# Recognising the helical face of a DUF86 protein with a nanobody

The site on this DUF86 domain-containing protein from Pseudomonadota posed a mixed chemical problem. Its helices presented charged side chains and polar amides beside methionine and valine, so a binder had to cover greasy surface while finding partners for the polar groups it shielded from water.

The target sequence: MNESRLSDYLEHIYQAAVDAGNFVDGLDKHDFLADKRTQQAVIMSFVIIGEAAAKVMDSNAEFVEQHPEVPWRNMRGMRNRIAHGYFDIDLNVVWQTVQRNIPDLVRQIGLLRGI

The starting nanobody, 123 residues long: QVQLVESGGGLVQAGGSLRLSCAASESISRFFSMGWFRQAPGPEREFVATIIINGDSTYYRNSVKGRFTISRDNAKNTVYLQMNNMKPEDTAVYYCAATLGLGGPKAEYFDYWGQGTQVTVSS

Folding the sequences together gives this model.
Amino acid sequence: MNESRLSDYLEHIYQAAVDAGNFVDGLDKHDFLADKRTQQAVIMSFVIIGEAAAKVMDSNAEFVEQHPEVPWRNMRGMRNRIAHGYFDIDLNVVWQTVQRNIPDLVRQIGLLRGI
Amino acid sequence: QVQLVESGGGLVQAGGSLRLSCAASESISRFFSMGWFRQAPGPEREFVATIIINGDSTYYRNSVKGRFTISRDNAKNTVYLQMNNMKPEDTAVYYCAATLGLGGPKAEYFDYWGQGTQVTVSS
């Protein structure tokens, strides 16, 4: 029913996650914190991931339940935190997320795209 | 420096209720997410519940949905796990966890851990 839209959303998550990883490739944390352009690129990737995750959650709830290994609600929450970051965006959190969660997300969504 | 201290564990009859508390030494609003994990006899901590601190989005392991509720009180720097209609299979050591990063349903995503509190459900 919503399979083509689901496939599009998964592609958006996947590509944005790959992009975020690529943007920081070869950087250490000090480099990242000094590089505003890269910071903004990674943050935009997180917005794309979170928005696409929200779309999957809204239109494909059973798929979400079938794949609890993917942190759907955390990804949506990340986008919401960025969108409602009235005071500031914590770049330490951005760095930690790109280093810890993004590699797993690429792998997890990559597997799901083979459905 | 972040310390998480669980309380509220103990012995309860099947069908009963317990409320676990996790007091943080800092404002919980610093964290992106907090959650509860549990470890029964065996090697692995299993995901129980998580809360996304901003926005209060929550999600649960399937076997506890409808019975367990995670919540928070920013004024007390505390996260709670309300456990209702408890079953013998809920017997475990329960751990509170927190992260500044994205988090998720894997213990490896969490940086800060409490000492654990024993919950035992008798038949």
């Amino acid at each position: 029913m919503n399979e083509s839209r689901l496939s599009d959303y998964l592609e958006h998550i996947y590509q944005a996650a790959v992009d975020a990883g690529n943007f920081v490739d070869g950087l250490d944390k000090h480099d990242f914190l000094a590089d505003k352009r890269t910071q903004q690129a990674v943050i935009m990737s997180f917005v794309i991931i979170g928005e696409a995750a929200a779309k999957v959650m809204d239109s494909n709830a059973e798929f979400v339940e079938q794949h609890p290994e993917v942190p759907w609600r955390n990804m949506r929450g990340m986008r919401n935190r960025i969108a409602h970051g009235y005071f500031d965006i914590d770049l330490n959190v951005v760095w930690q997320t790109v280093q810890r969660n993004i590699p797993d997300l690429v792998r997890q969504i990559g597997l799901l795209r083979g459905i | 420096q972040v310390q998480l201290v669980e309380s509220g564990g103990g012995l309860v009859q099947a069908g009963g209720s317990l409320r676990l508390s996790c007091a943080a030494s800092e404002s919980i609003s610093r964290f992106f997410s907090m959650g509860w994990f549990r470890q029964a006899p065996g090697p692995e901590r299993e995901f129980v519940a998580t809360i996304i601190i901003n926005g209060d989005s929550t999600y649960y392991r399937n076997s506890v949905k409808g019975r367990f509720t995670i919540s928070r009180d920013n004024a007390k720097n505390t996260v709670y796990l309300q456990m209702n209609n408890m079953k013998p299979e809920d017997t475990a050591v329960y751990y509170c966890a927190a992260t500044l990063g994205l988090g998720g349903p894997k213990a490896e995503y969490f940086d800060y851990w409490g000492q654990g509190t024993q919950v035992t459900v008798s038949s």

Numbering is sequential along each chain and follows no antibody scheme; CDR1, CDR2 and CDR3 are the binder's variable loops. All structures and binding outcomes were computed, not measured. The starting design served as the running best until a candidate displaced it.

## G101I+L102N

In the binder's CDR3, Gly101 grazed target Val93, Gln96 and Thr97. Leu102 lay against target Asn74, Met75, Met78, Thr97 and Asn101, its backbone hydrogen-bonding to Asn74 and Thr97. All told, the variant was predicted to bind far more weakly. No reliable pose emerged. Crowding at 101 or an amide among the methionines could have been responsible.

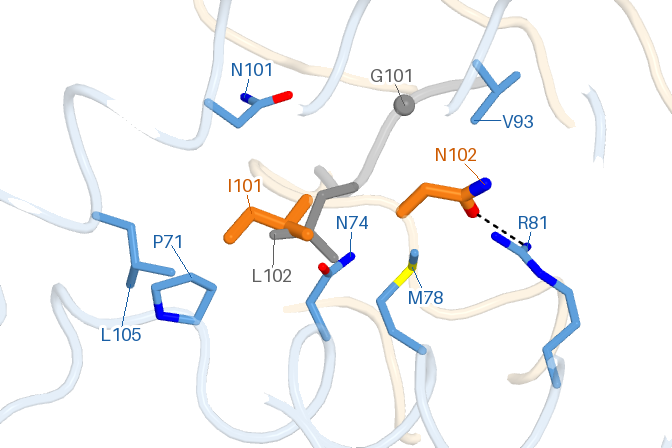
G101I+L102N near target Asn74, Met78 and Val93, with old side chains gray, new ones orange and target residues blue. Dashes in these pictures mark polar contacts in a single prediction; the text goes by what most predictions agree on, which may be fewer bonds.

## G103F+Y109F

Also in CDR3, the backbone of Gly103 hydrogen-bonded to target Asn101, while Tyr109 rested on target Arg100 and Asp104 and hydrogen-bonded to the latter. With both replacements, the complex was expected to be much less stable. The binder could not be placed with confidence, leaving added bulk and a missing hydroxyl as equally possible causes.

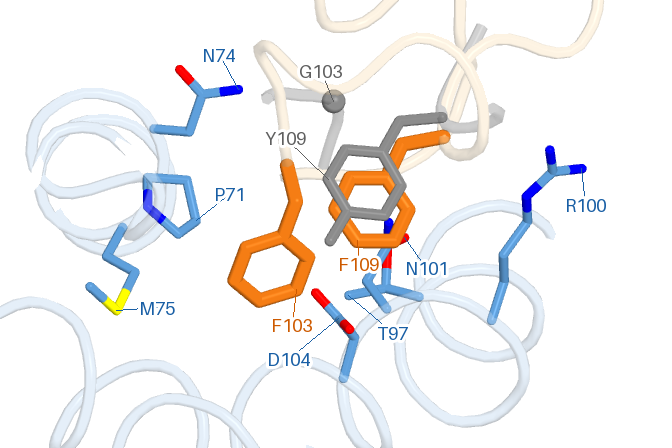
G103F+Y109F with target Arg100, Asn101 and Asp104.

## Y109R

This candidate changed only Tyr109, the partner of target Arg100 and Asp104. It was a heavy predicted loser for binding. Arg109 formed a salt bridge with Asp104 but no longer lay against Arg100. Pairing charges apparently could not make up for the ring, perhaps because it brought another cation close to the target's arginine.

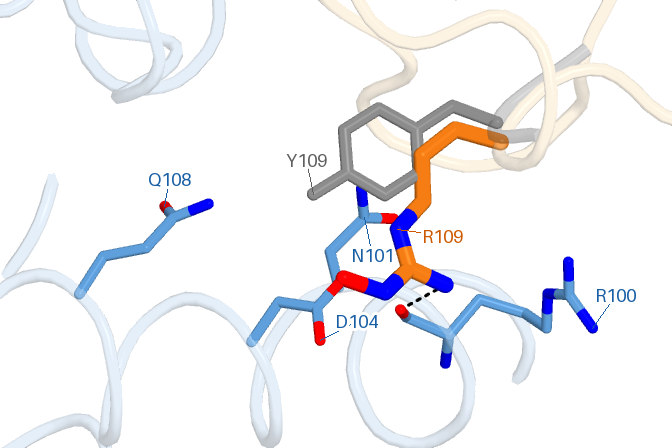
Y109R with target Arg100, Asn101, Asp104 and Gln108.

## T58P+P105S

The backbone of CDR2 Thr58 hydrogen-bonded to target Arg73, and CDR3 Pro105 leaned on target Glu69. The change hurt predicted binding. Neither new residue kept a lasting contact, and binder Tyr109 stopped packing against target Asp104. Moving prolines in and out may have altered the shape of either loop.

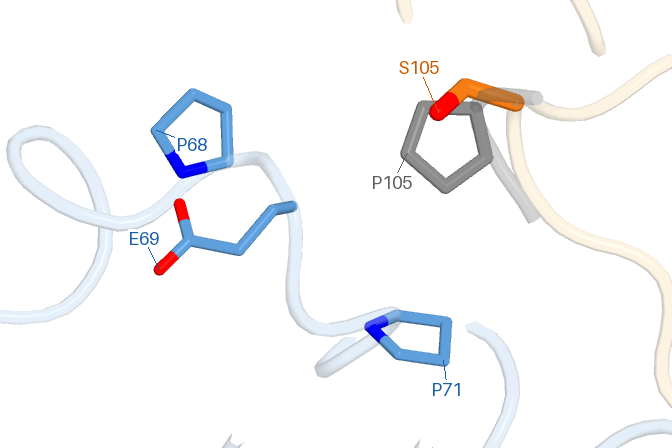
P105S with target Pro68, Glu69 and Pro71.

## N54Y+Y109Q

CDR2 Asn54 only brushed target Arg81, whereas Tyr109 covered target Arg100 and Asp104. Benchmarked against the running best, the variant ranked far lower for predicted binding. It yielded no trustworthy pose. Losing the ring at 109 was a plausible cause, though the larger residue at 54 may have contributed.

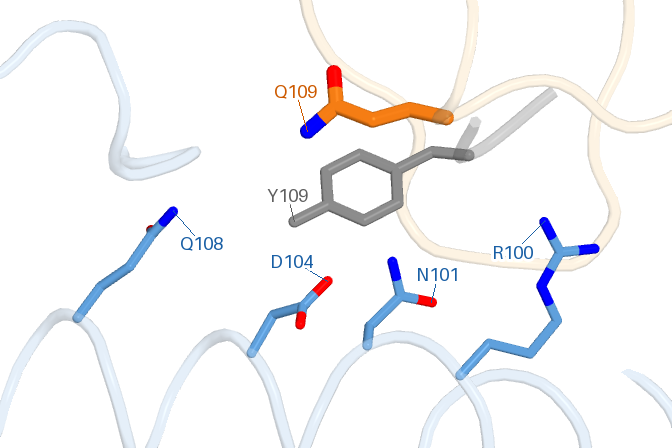
Y109Q with target Arg100, Asn101, Asp104 and Gln108.

## R30M+G101A

CDR1 Arg30 made glancing contact with target Arg81, as Gly101 did with target Val93, Gln96 and Thr97. The variant's modelled engagement with the target likely faded. Met30 remained peripheral, and Ala101 now pressed against Gln96. The contacts did not explain the decline, although the loop may have needed glycine's backbone freedom.

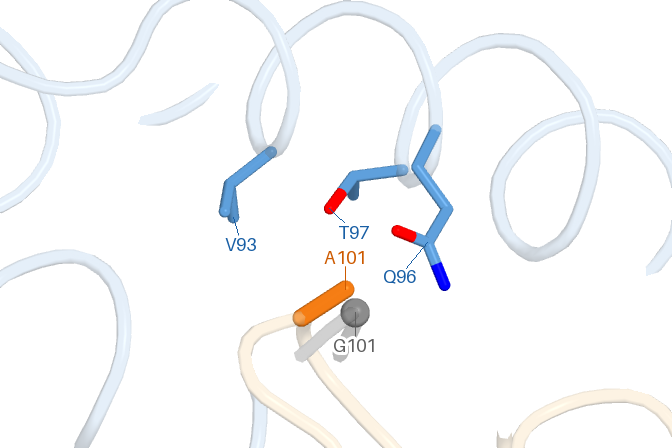
G101A with target Val93, Gln96 and Thr97.

## L102F+F110Y

Leu102 sat against target Met75, Met78 and their polar neighbours, while CDR3 Phe110 skimmed target Arg100. Overall, the variant was predicted to bind more weakly. Phe102 kept leucine's packing partners but lost the backbone hydrogen bond to target Thr97; Tyr110 stayed marginal. The ring at 102 may have fitted less well, but the replacements were not tested apart.

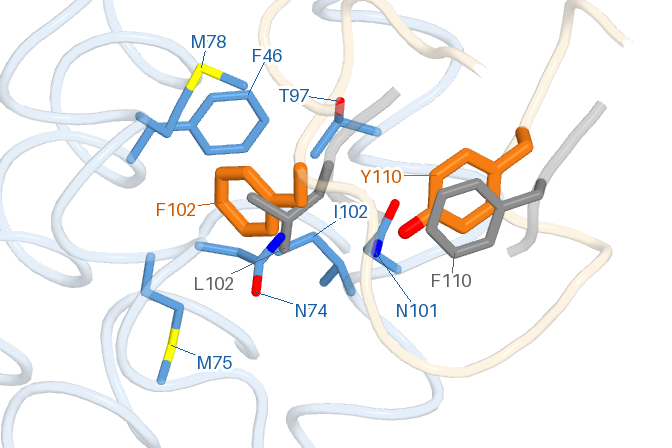
L102F+F110Y with target Asn74, Met75, Met78 and Thr97.

## Y59W

CDR2 Tyr59 lay along target Arg73 and Asn74 and hydrogen-bonded to Asn74. With tryptophan there, the complex was expected to be less stable. Trp59 gave up these contacts for one with target Pro68, while binder Ser57 settled against Arg73. The indole probably could not reproduce tyrosine's combination of fit and hydrogen bonding.

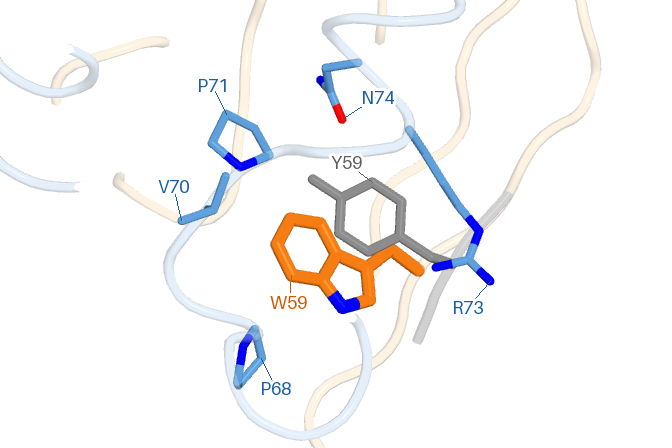
Y59W with target Pro68, Arg73 and Asn74.

## T58Q

Thr58 in CDR2 engaged target Arg73 through a backbone hydrogen bond. Its replacement was a predicted winner for binding and became the running best. Gln58 lost that bond and scarcely reached Arg73, but binder Ser57 now packed against the arginine. The benefit may have come indirectly, from a resettling of the loop.

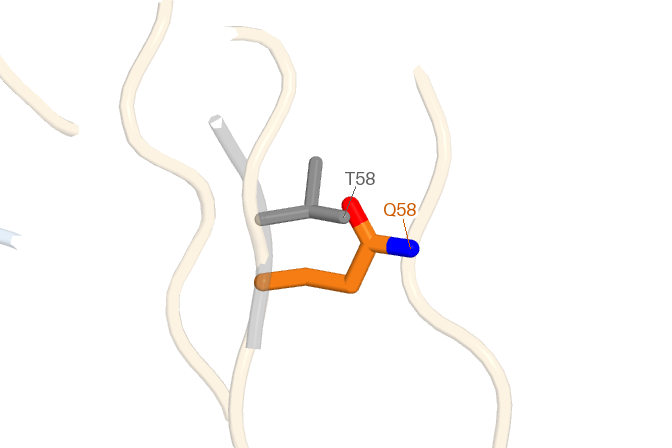
T58Q, with no target residue close enough to be drawn.

## Y59W+L100Y

Tyr59 still held target Arg73 and Asn74, and CDR3 Leu100 lightly touched target Val93. The change badly hurt predicted binding. Trp59 packed against both of tyrosine's partners without the hydrogen bond, and Tyr100 lay on Val93. Binder Ser57 lost its packing on Arg73, as did Tyr109 on target Arg100, suggesting that the bulkier rings disturbed contacts elsewhere.

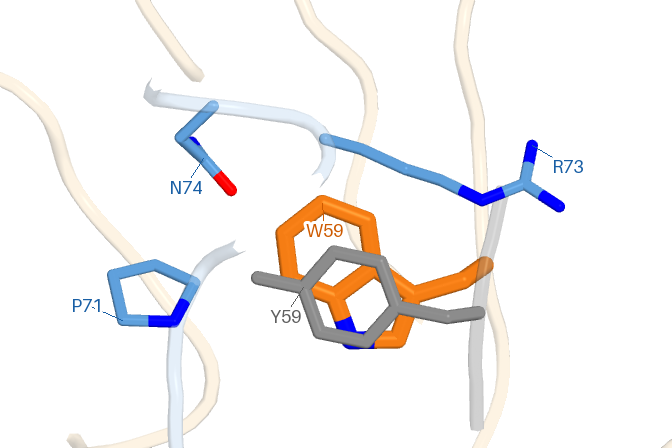
Y59W with target Pro71, Arg73 and Asn74.

## I53M+N54S

In CDR2, Ile53 had no persistent target contact, and Asn54 just reached target Arg81. Against the running best, the variant ranked higher for predicted binding and was carried forward with T58Q. Met53 likewise made no steady contact, while Ser54 lightly met target Gly77, Asn80 and Arg81. A smaller residue may have suited this spot, but several CDR3 contacts disappeared, and the gain had no clear explanation.

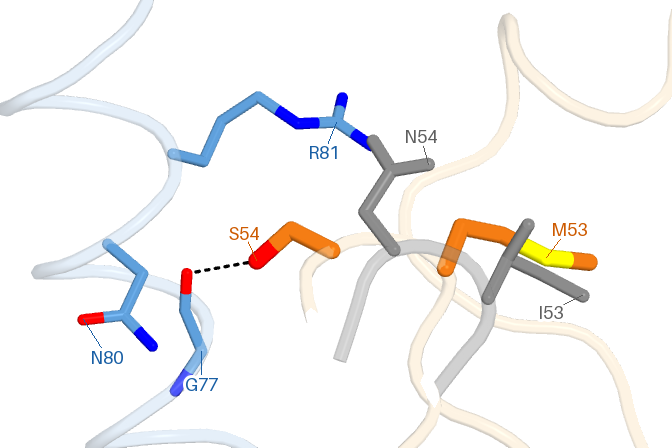
I53M+N54S with target Gly77, Asn80 and Arg81.

## L102Y

Leu102 now packed against target Asn74, Met78, Thr97 and Asn101, with a backbone hydrogen bond to Asn74. The variant's predicted engagement likely weakened. Tyr102 shifted toward target Phe46, Arg81 and Val93, keeping Met78 and Thr97. Binder Tyr59 lost its packing on Asn74, and framework Lys65 its salt bridge to target Glu65. Accommodating the ring apparently displaced the binder.

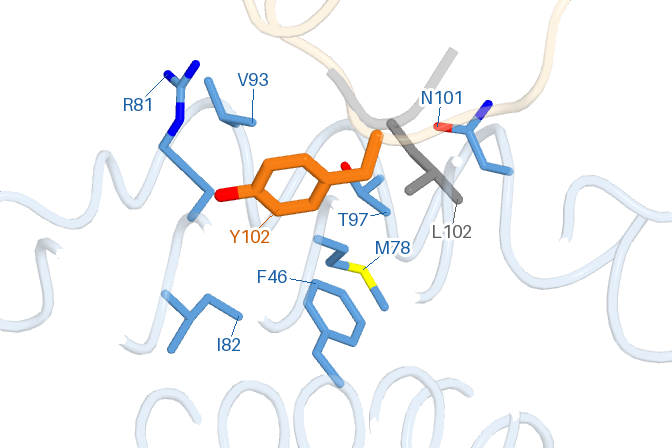
L102Y with target Phe46, Met78, Arg81, Val93 and Thr97.

## F32E+D111G

CDR1 Phe32 covered target Asn74, Gly77, Met78 and Arg81, and CDR3 Asp111 formed a salt bridge with target Arg100. On balance, the variant was predicted to bind more weakly. Glu32 hydrogen-bonded to Asn74 and lay against Arg81 but abandoned Gly77 and Met78, while Gly111 made no lasting contact. Either the lost nonpolar cover or the lost ion pair could have accounted for this.

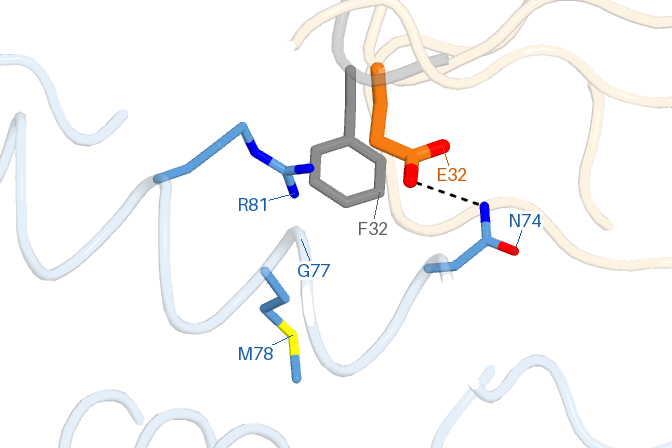
F32E with target Asn74, Gly77, Met78 and Arg81.

## Y109D+D111G

Tyr109 packed against target Arg100 and Asn101, hydrogen-bonding to target Asp104 and, through its backbone, to Arg100. Asp111 paired with the same arginine. With these replacements, the complex was expected to be far less stable. No convincing pose was found. Removing both partners of Arg100 while placing an acid near Asp104 probably undermined this side of the interface.

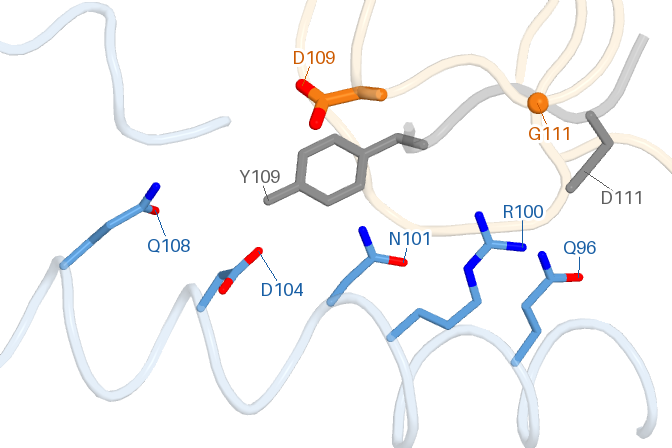
Y109D+D111G with target Gln96, Arg100, Asn101 and Asp104.

## F32L+F110Y

Phe32 spanned target Asn74, Gly77, Met78 and Arg81, while Phe110 sat at the fringe of target Arg100. The pair was a predicted winner for binding and joined the running best. Leu32 confined itself to Gly77 and Met78, and Tyr110 remained peripheral. Binder Leu102 regained target Met75 while losing Thr97, and Asp111 recovered a hydrogen bond to target Gln96. A compact hydrophobe at 32 may have let CDR3 seat better, though credit could not be assigned to either replacement alone.

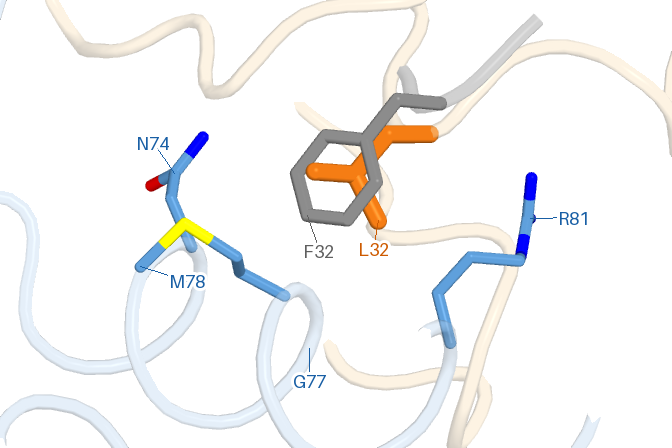
F32L with target Asn74, Gly77, Met78 and Arg81.

## Y59T

Tyr59 continued to rest on target Arg73 and Asn74, with its hydrogen bond to Asn74. The change severely hurt predicted binding. Thr59 barely reached Arg73, and a new hydrogen bond from binder Ser57 to target Arg76 did not compensate. Threonine offered a hydroxyl, but presumably lacked the ring's reach and surface.

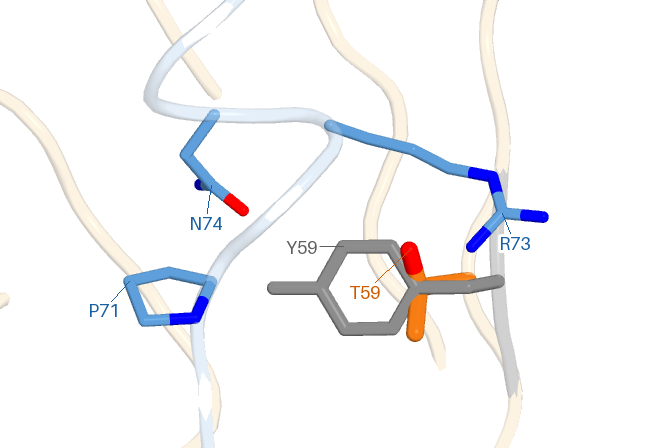
Y59T with target Pro71, Arg73 and Asn74.

## S57T+L100D

CDR2 Ser57 grazed target Arg73 and Arg76, and Leu100 now packed against target Val93. Beside the running best, the variant ranked much lower for predicted binding. Thr57 lay on Arg73 and Asp100 on Val93, while binder Phe31 lost a backbone hydrogen bond to target Arg81. Shielding a carboxylate against valine was a likely cost, although it was not tested alone.

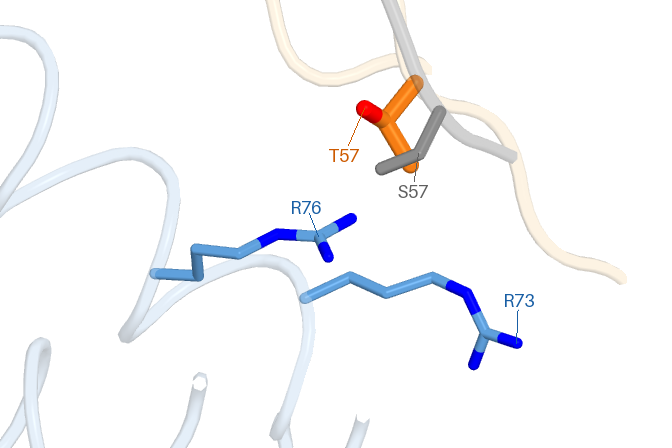
S57T with target Arg73 and Arg76.

## L102I

Leu102 contacted target Asn74, Met75, Met78 and Asn101, its backbone bonded to Asn74. The variant's modelled engagement likely fell sharply. Ile102 kept the hydrogen bond but traded Met75 for target Thr97. So modest a change in contacts hardly explained the size of the loss; branching nearer the backbone may have spoiled the fit.

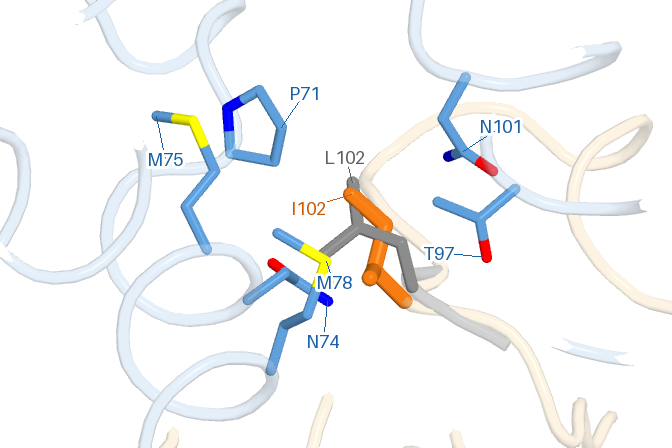
L102I with target Asn74, Met75, Met78, Thr97 and Asn101.

## The design with F32L+I53M+N54S+T58Q+F110Y

The best design overall carried these five replacements. It ranked far above the start for predicted binding, with a confidently modelled interface.

Its sequence: QVQLVESGGGLVQAGGSLRLSCAASESISRFLSMGWFRQAPGPEREFVATIIMSGDSQYYRNSVKGRFTISRDNAKNTVYLQMNNMKPEDTAVYYCAATLGLGGPKAEYYDYWGQGTQVTVSS

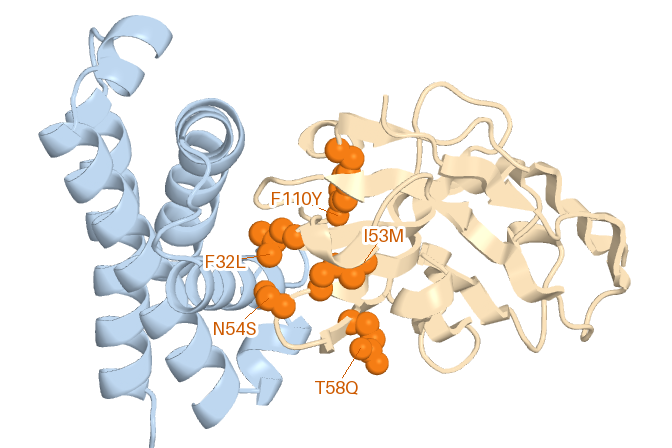
The whole final complex, with the target pale blue, the binder pale orange and side chains that differ from the start as orange spheres.

## What the target asked of a binder

The predictions favored leucine at binder position 102, against target Asn74, Met75, Met78 and Asn101; even its isomer fared poorly. Around it they favored nonpolar contact, with Leu32 on target Gly77 and Met78 and Leu100 on target Val93, and retained glycines at 101 and 103.

Binder tyrosines flanked this core, each combining ring packing with a hydrogen bond: Tyr59 at target Arg73 and Asn74, and Tyr109 at target Arg100, Asn101 and Asp104. Every candidate that replaced either was predicted to bind more weakly.

Polar contacts completed the preferred model. Binder Asp111, Lys106 and Lys65 paired with target Arg100, Asp104 and Glu65, respectively. The CDR1 backbone hydrogen-bonded to target Arg81, and binder Ser54 to the backbone of target Gly77.

The predictions argued against rings at 102, acids at 32 or 100, and added bulk at the glycines, though most of these were tested alongside other replacements. They favored keeping the central leucine and both tyrosines intact while adjusting the residues around them.